Student: The target is a bacterial DUF4440 domain-containing protein: MSNDEQAIRTLIDTWMSASRRGDTAVVLDLMTDDVVFMTPGRPPFGKVAFAAMSAQMQNVQMEGTAEIEELQVAGDWAFVRNHLNITIRPPGEAAPVHYAGYTLTILRKDASGRWRLSRDANLVAPKV

The starting minibinder is: SKKKKRLKALKKWLKDQIEKAAEKNGDAVAELASYLLTELDEAGDDEEKVHRIFFFLVFFFFFF

Co-folded model of the target and the binder:
Amino acid sequence: MSNDEQAIRTLIDTWMSASRRGDTAVVLDLMTDDVVFMTPGRPPFGKVAFAAMSAQMQNVQMEGTAEIEELQVAGDWAFVRNHLNITIRPPGEAAPVHYAGYTLTILRKDASGRWRLSRDANLVAPKV
Amino acid sequence: SKKKKRLKALKKWLKDQIEKAAEKNGDAVAELASYLLTELDEAGDDEEKVHRIFFFLVFFFFFF
């Protein structure tokens, strides 16, 4: 039996899989049209900026894990607190760079029952 | 040094990607691109600052 929690876990898995293969169209379809992304020290940005910048990052080698620390569903909205561990190889002859930290994600369920990411605060930073 | 040379290469690559995004998308990303280019220039040789910009841009692929 499918439920809202399972749908959200599936959304996260789909996002990560699509991102690894560079399938930006899938990732864009997992967010609301009015999505807002927030990172420390920079202006918030939305879906158009996400699409524009993601198109430039196809050649980056990246791996990592996302661990759901908390998931709460309340009607047509939910939040997820993730802990991320990410290793990225910058282009060229660069040693890998390690990042870790938490994100807080708000999701909305639309009238058809489909969940999408609506707001995201990302606190991931370079490890020491 | 090799570390400084790698950092300069990363900075150039980041600048190129930000500028290409702005060229292809005009006003939609102009404010963000301008902000990031200024931040990248002001980072100088500060490896941590450059890598925070790099992670910010890679974020657009992989995680929320």
């Amino acid at each position: 039996m499918s439920n809202d929690e399972q749908a959200i876990r599936t959304l996260i898995d789909t996002w990560m899989s699509a991102s690894r293969r560079g399938d930006t169209a899938v990732v864009l379809d997992l967010m609301t049209d009015d999505v807002v992304f927030m990172t420390p020290g920079r202006p918030p940005f939305g879906k158009v900026a996400f699409a524009a910048m993601s198109a430039q990052m196809q050649n980056v080698q990246m791996e990592g894990t996302a661990e759901i620390e908390e998931l709460q569903v309340a009607g047509d909205w939910a939040f997820v607190r993730n802990h991320l561990n990410i290793t990225i190889r910058p282009p060229g002859e660069a040693a890998p760079v390690h990042y870790a930290g938490y994100t807080l994600t708000i999701l909305r369920k639309d009238a058809s029952g489909r969940w999408r990411l609506s707001r995201d605060a990302n606190l991931v930073a370079p490890k020491v | 040094s090799k570390k400084k040379k790698r950092l300069k290469a990363l900075k150039k690559w980041l600048k190129d990607q930000i500028e290409k995004a702005a060229e292809k998308n005009g006003d939609a990303v102009a404010e963000l691109a301008s902000y990031l280019l200024t931040e990248l220039d002001e980072a100088g040789d500060d490896e941590e600052k450059v890598h925070r910009i790099f992670f910010f841009l890679v974020f657009f692929f992989f995680f929320f």

All structures and binding outcomes here are computed, and none are measured.

True or false: a binder with Ala21Leu and Phe55Tyr would outperform the starting design.

Tutor: True, it is predicted to bind better, and both mutations carry forward. In the binder's first helix, Leu21 keeps alanine's contact with target Met53 and also reaches Ala52. In the third helix, Tyr55 still lies against target Tyr99 and Val124, adds Ile86, and hydrogen-bonds to Asn122. A ring with a polar tip seems to suit that spot, though either mutation could account for the gain.

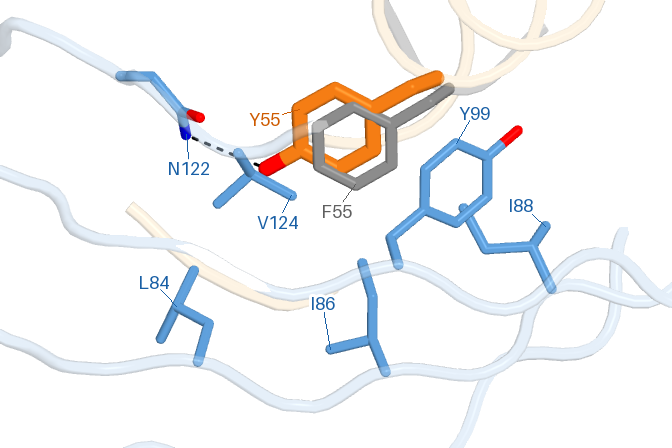
Phe55Tyr near target Ile86, Tyr99, Asn122 and Val124, with the old side chain gray, the new one orange and target residues blue. In every panel, a dashed line is a polar contact in that particular model; the description keeps to bonds found in a majority of the models.

Student: Lys24Leu with Ile53Arg: good idea or bad idea?

Tutor: Bad idea; predicted binding drops sharply. Binder Lys24 and Ile53 only graze target Gln56 and Arg42, respectively, and neither replacement makes a lasting contact. Farther away, binder Phe64 loses its backbone hydrogen bond to target Thr103. Placing an arginine near Arg42 may cause repulsion, but the contacts hardly explain so large a drop.

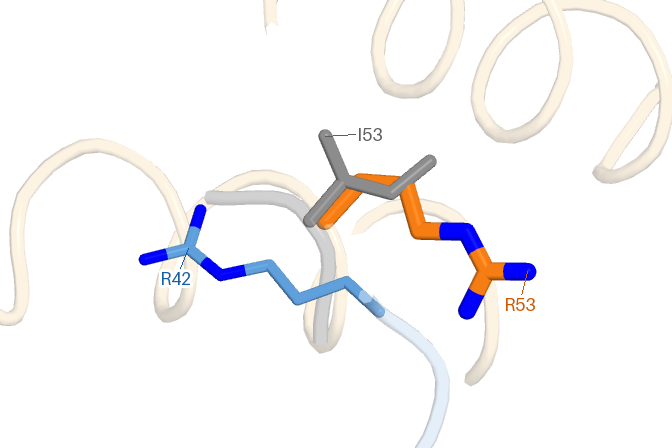
Ile53Arg beside target Arg42.

Student: Is the Glu39Asp, Phe59Ser mutant going to bind worse?

Tutor: No, better in the predictions, so it becomes the best design so far. Asp39, in the binder's second helix, preserves the salt bridge with target Arg42. Ser59 gives up phenylalanine's contacts with target Phe45 and Asn122, while binder Leu32 and Leu36 gain contacts with target Pro43 and Arg42. Perhaps removing a ring from the crowded third helix lets the binder settle differently.

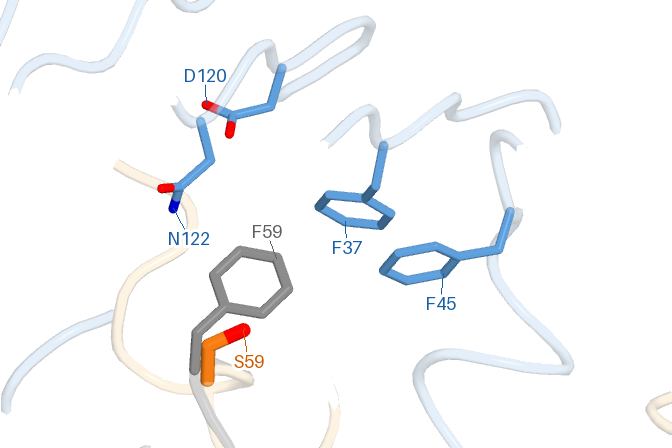
Phe59Ser near target Phe37, Phe45 and Asn122.

Student: What would you anticipate from Asp39Ser and Phe64Tyr?

Tutor: A predicted decline. Serine has no charge to pair with target Arg42. Phe64, the binder's last residue, sits in a hydrophobic pocket lined by target Leu11, Ile12, Trp15, Thr105, Leu107 and Leu117, with a backbone hydrogen bond to Thr103. Tyr64 leaves that pocket and rests on Arg20. Either loss could matter.

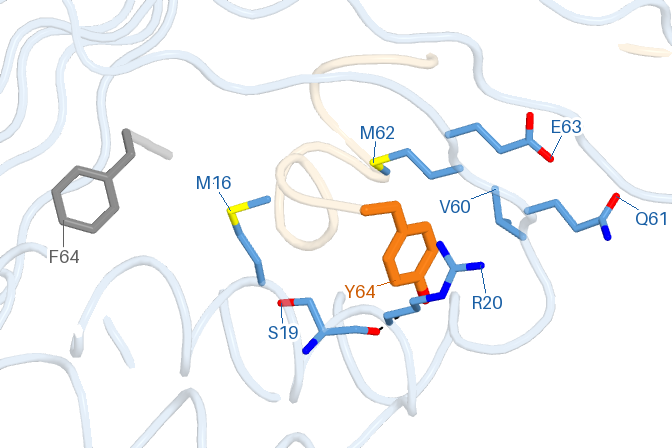
Phe64Tyr near target Met16, Arg20 and Met62, with the old binder laid onto the new pose.

Student: Would Glu47Tyr with Phe64Tyr help or hurt?

Tutor: Hurt, according to the predictions. Binder position 47 trades its contact with target Val128 for a brush against Val97. Tyr64 again leaves the pocket, this time for target Met16, Arg20 and Ala66. Two declines sharing this mutation suggest that the pocket accommodates the added hydroxyl poorly, although neither mutant tests it alone.

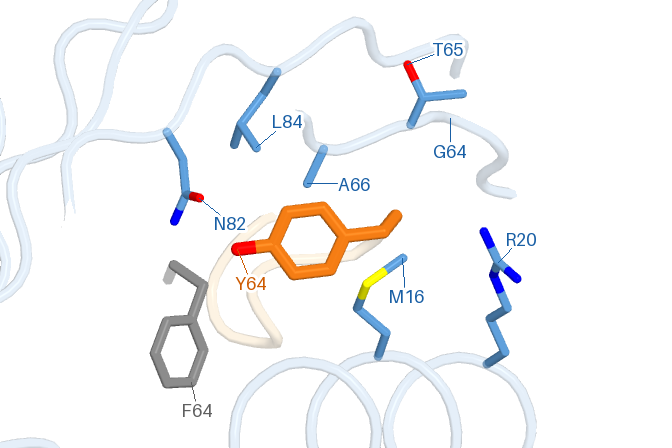
Phe64Tyr near target Met16, Arg20 and Ala66, with the old binder laid onto the new pose.

Student: Relative to the best design so far, is Gln17Met with Leu57Val tighter or looser?

Tutor: Much looser, as modelled. Binder Gln17 hydrogen-bonds to target Gln56, whereas methionine only leans on Gln56 and Met57. Binder Leu21 loses its backbone bond to Gln56 too. Val57 keeps leucine's partners, target Met53 and Met57, but valine is less comfortable in a helix. Both the lost bonds and a less stable helix are plausible causes.

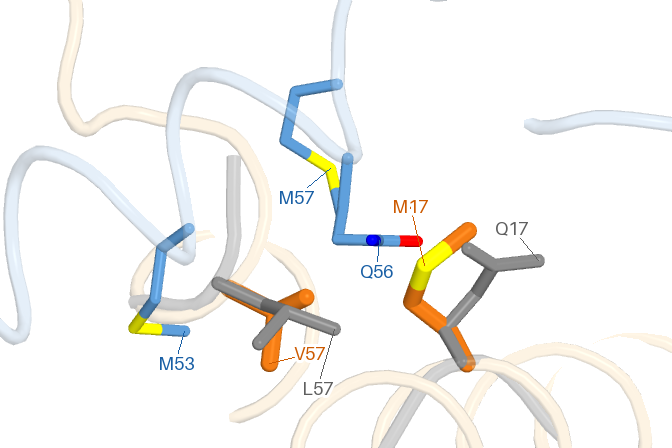
Gln17Met and Leu57Val near target Met53, Gln56 and Met57.

Student: True or false: Asp39Glu with Glu47Trp would outperform the best design so far.

Tutor: False, the two are predicted to tie, so we keep the design we have. Binder Glu39 also forms the salt bridge with target Arg42, suggesting that either acid serves. Trp47 exchanges target Val128 for Val97 and Pro126, while binder Tyr35 loses its hydrogen bond to the backbone of target Gly41.

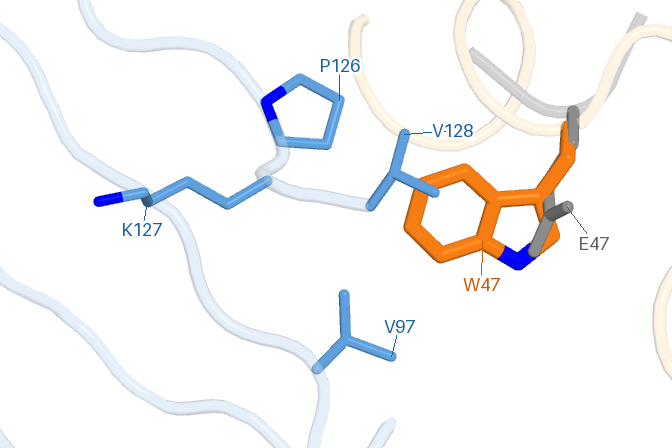
Glu47Trp near target Val97, Pro126 and Val128.

Student: Is Arg6Thr with Asp39Tyr a good idea or a bad one?

Tutor: A bad one, with a large fall in predicted binding. Thr6 swaps arginine's salt bridge to target Glu93 for contact with Ala94 and Ala95 in the same loop. Tyr39 loses the bridge to target Arg42 and finds no stable partner. This echoes the mutant with Ser39, hinting that the binder benefits from an acid there.

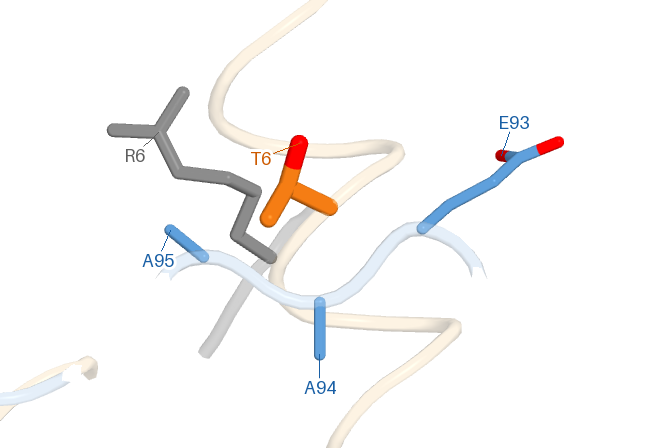
Arg6Thr near target Glu93, Ala94 and Ala95.

Student: Will His51Lys with Tyr55Val bind worse?

Tutor: Yes, far worse by prediction. Binder Lys51 retains histidine's contacts with target Val97 and Pro126 but loses Val128. Val55 touches target Tyr99 and Pro126, surrendering Ile86, Val124 and the hydrogen bond to Asn122. Valine is probably too short to fill tyrosine's place, and it has no hydroxyl, though Lys51 may contribute as well.

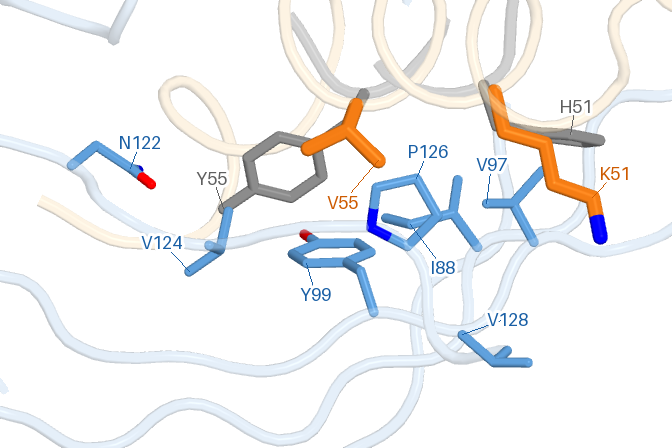
Tyr55Val and His51Lys near target Val97, Tyr99, Asn122, Val124 and Pro126.

Student: What outcome would you expect from Arg52Ala and Phe63Leu?

Tutor: Essentially no change in predicted binding, and neither is kept. Binder Ala52 touches target Pro126 just as arginine does, so the long charged side chain looks dispensable. In the binder's tail, Leu63 meets target Trp15 in place of Phe37, Phe45, Phe50 and Asp120. This position apparently tolerates a different hydrophobic shape.

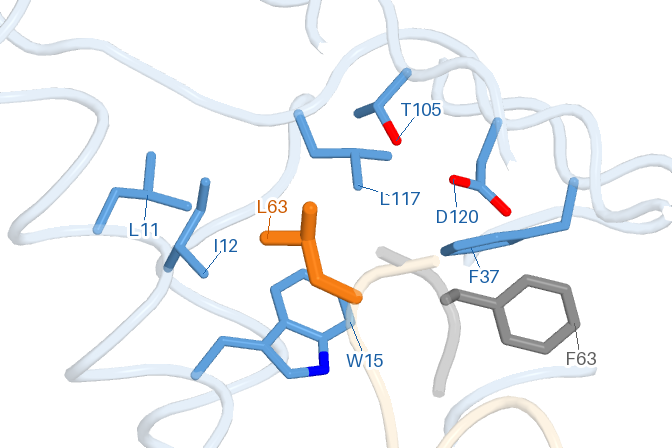
Phe63Leu near target Trp15, Phe37 and Asp120.

Student: Do Tyr55Trp and Phe62Ile help or hurt the interaction?

Tutor: They are predicted to hurt it badly. Binder Trp55 keeps tyrosine's partners, including the hydrogen bond to target Asn122, and adds Ile88. Ile62 stays against target Met62 and Ile86 and gains Met16, but loses Ile88 and a backbone bond to Asn122. Binder Gln17 and Leu21 also lose backbone bonds to target Gln56. The bulkier ring might shift the binder, but the local contacts leave the cause unclear.

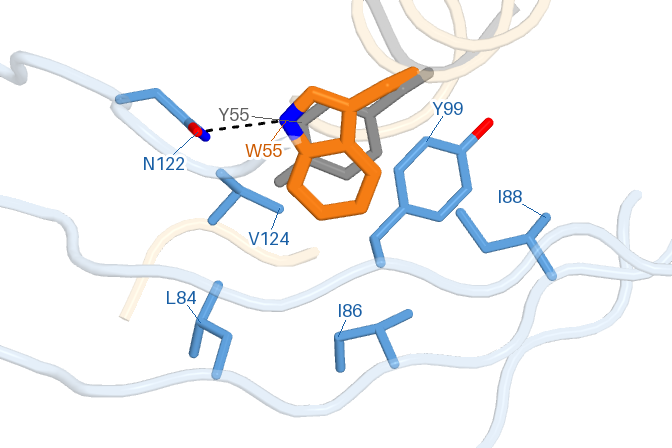
Tyr55Trp near target Ile86, Ile88, Tyr99, Asn122 and Val124.

Student: Is the Leu36Tyr, Phe61Met mutant a tighter or a looser binder?

Tutor: Looser, the predictions say. Binder Tyr36 rests on target Arg42, as leucine does. Phe61 lies against target Ser19 and Arg20 and makes a backbone hydrogen bond to Trp15, whereas Met61 contacts only target Met62. A flat ring may hold this end of the third helix in place better than a flexible chain.

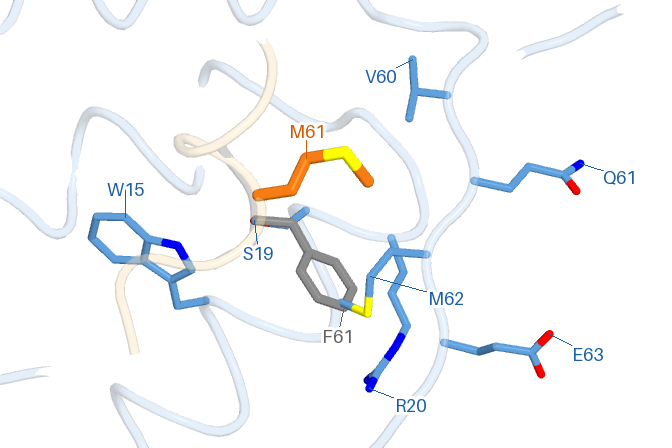
Phe61Met near target Trp15, Ser19, Arg20 and Met62.

Student: True or false: Phe61Met with Phe64Arg would beat the best design so far.

Tutor: False, it is expected to underperform. Binder Met61 again moves to target Met62. Arg64 forms a salt bridge with target Asp120 and still touches Trp15 and Leu117, but loses Leu11, Ile12, Thr105 and Leu107. Since the other Met61 mutant also declines, we cannot pin this on arginine.

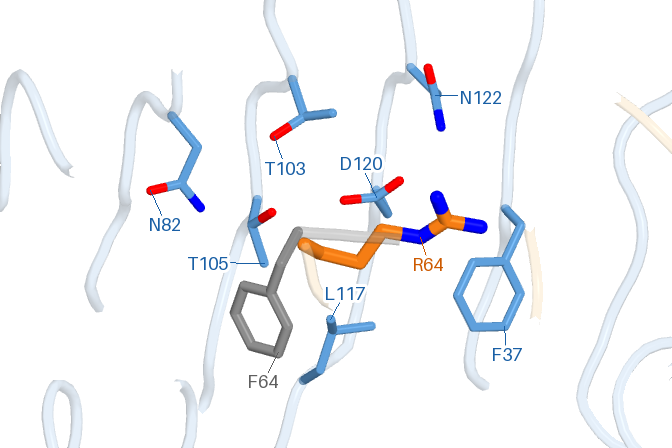
Phe64Arg near target Asn82, Thr105, Leu117 and Asp120.

Student: Arg6Glu with Phe60His: good or bad for binding?

Tutor: Good; predicted affinity rises, and this becomes the best design so far. Binder Glu6 touches target Ala95 and gives up the salt bridge to Glu93, which therefore seems unnecessary. His60 keeps phenylalanine's contacts with target Phe50 and Ser54, loses Met57, and adds Phe45 and Met53. The smaller, more polar ring may fit there more easily, but the two effects cannot be separated.

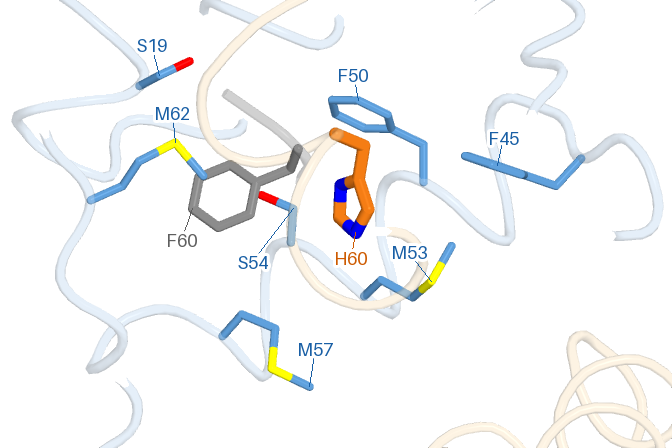
Phe60His near target Phe45, Phe50, Met53 and Ser54.

Student: Is Lys49Arg with Phe62Tyr going to bind worse?

Tutor: No, about equally in the predictions, so neither is adopted. Binder position 49 stays positive and only skims target Arg42 either way. Phe62 rests on target Met62, while Tyr62 lightly brushes Trp15, Ser19 and Met62. Both are conservative swaps at positions making little contact, which may explain the tie.

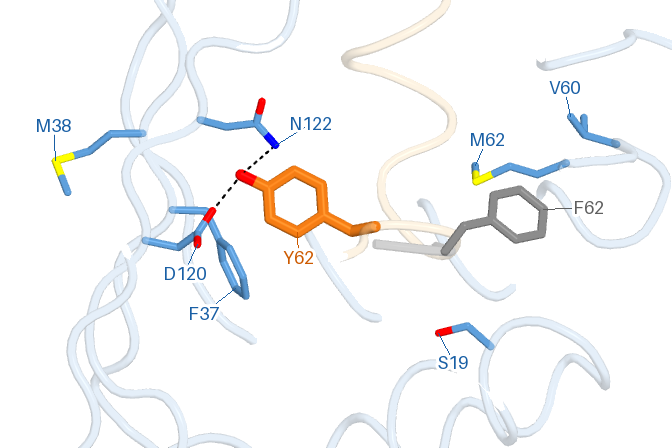
Phe62Tyr near target Ser19, Val60 and Met62.

Student: And what would you anticipate from Leu57Met and Phe64His?

Tutor: Essentially the same predicted binding, so the best design so far stands. The binder's new methionine keeps contact with target Met57 but loses Met53. His64 gives up target Leu11, Ile12, Trp15 and Leu117, yet hydrogen-bonds to Asp120 and, through the backbone, to Thr105. Unlike tyrosine, it stays at the pocket's polar side, where these bonds may offset the lost packing.

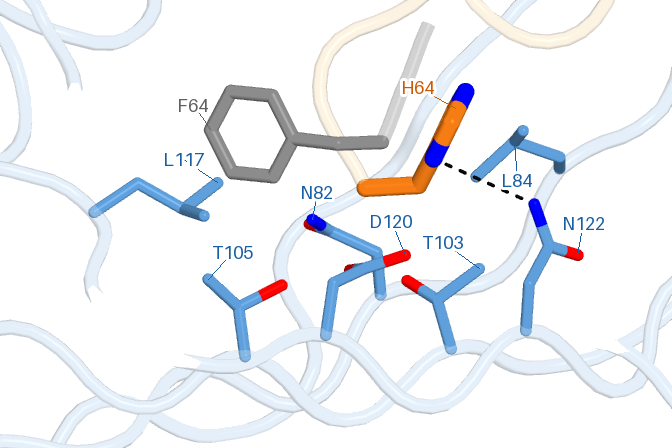
Phe64His near target Thr103, Thr105, Leu117 and Asp120.

Student: Would Tyr35Thr with Glu48Trp help or hurt?

Tutor: Neither, really; computed binding holds steady and the pair is dropped. Binder Tyr35 lies on target Arg42 and Pro43 and hydrogen-bonds to Gly41's backbone, while Thr35 bonds to Arg42 instead. Glu48 hardly reaches target Pro126, but Trp48 covers Ala125, Pro126 and Val128 and bonds to Pro126's backbone. Gains and losses may cancel.

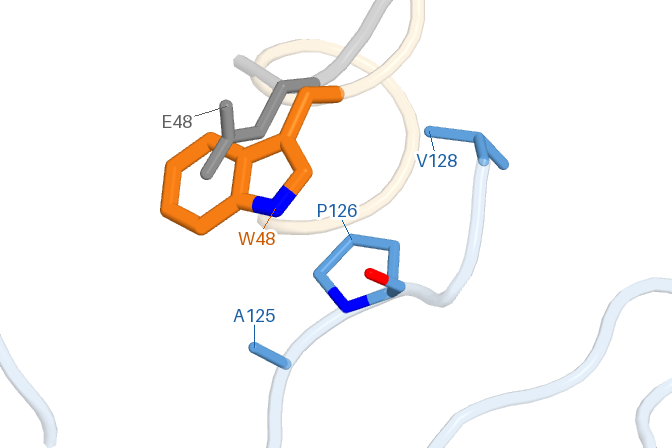
Glu48Trp near target Ala125, Pro126 and Val128.

Student: Which design is best overall?

Tutor: The one carrying Arg6Glu, Ala21Leu, Glu39Asp, Phe55Tyr, Phe59Ser and Phe60His. It is predicted to bind far better than the start, with a confidently modelled interface.

Its sequence is: SKKKKELKALKKWLKDQIEKLAEKNGDAVAELASYLLTDLDEAGDDEEKVHRIFYFLVSHFFFF

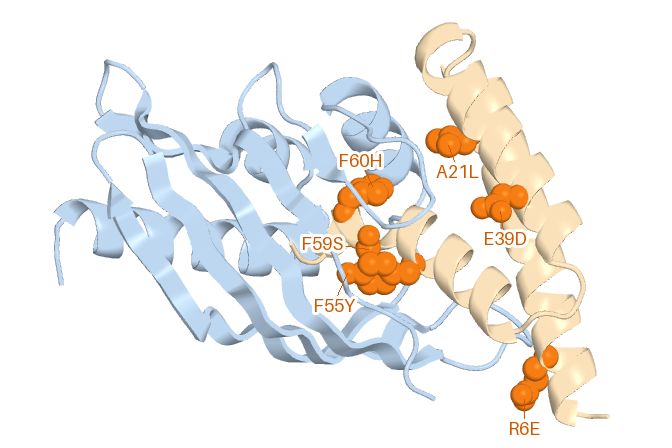
The whole final complex, with the target pale blue, the binder pale orange and side chains that differ from the start as orange spheres.

Student: So what does this target want from a binder?

Tutor: The predictions favor a largely hydrophobic third helix and tail, held by a few polar links. The binder's Tyr55 reaches target Tyr99 and Asn122, His60 meets Phe45 and Phe50, and Phe61 lies against Ser54 and Met57. Binder Phe64 fills the pocket around target Trp15, though histidine appears tolerated. From the other helices, the predictions favor Gln17 and Leu21 against target Gln56, and an acid at 39 facing target Arg42. Binder position 59 can be small, and 6 needs no positive charge.

Because the mutations come in pairs, the warnings are tentative. The predictions disfavor mutants with a neutral residue at 39, valine or tryptophan at 55, methionine at 61, or tyrosine or arginine at 64, along with the pairs Gln17Met with Leu57Val and Lys24Leu with Ile53Arg. Adding tryptophan near target Pro126 brings no net predicted gain.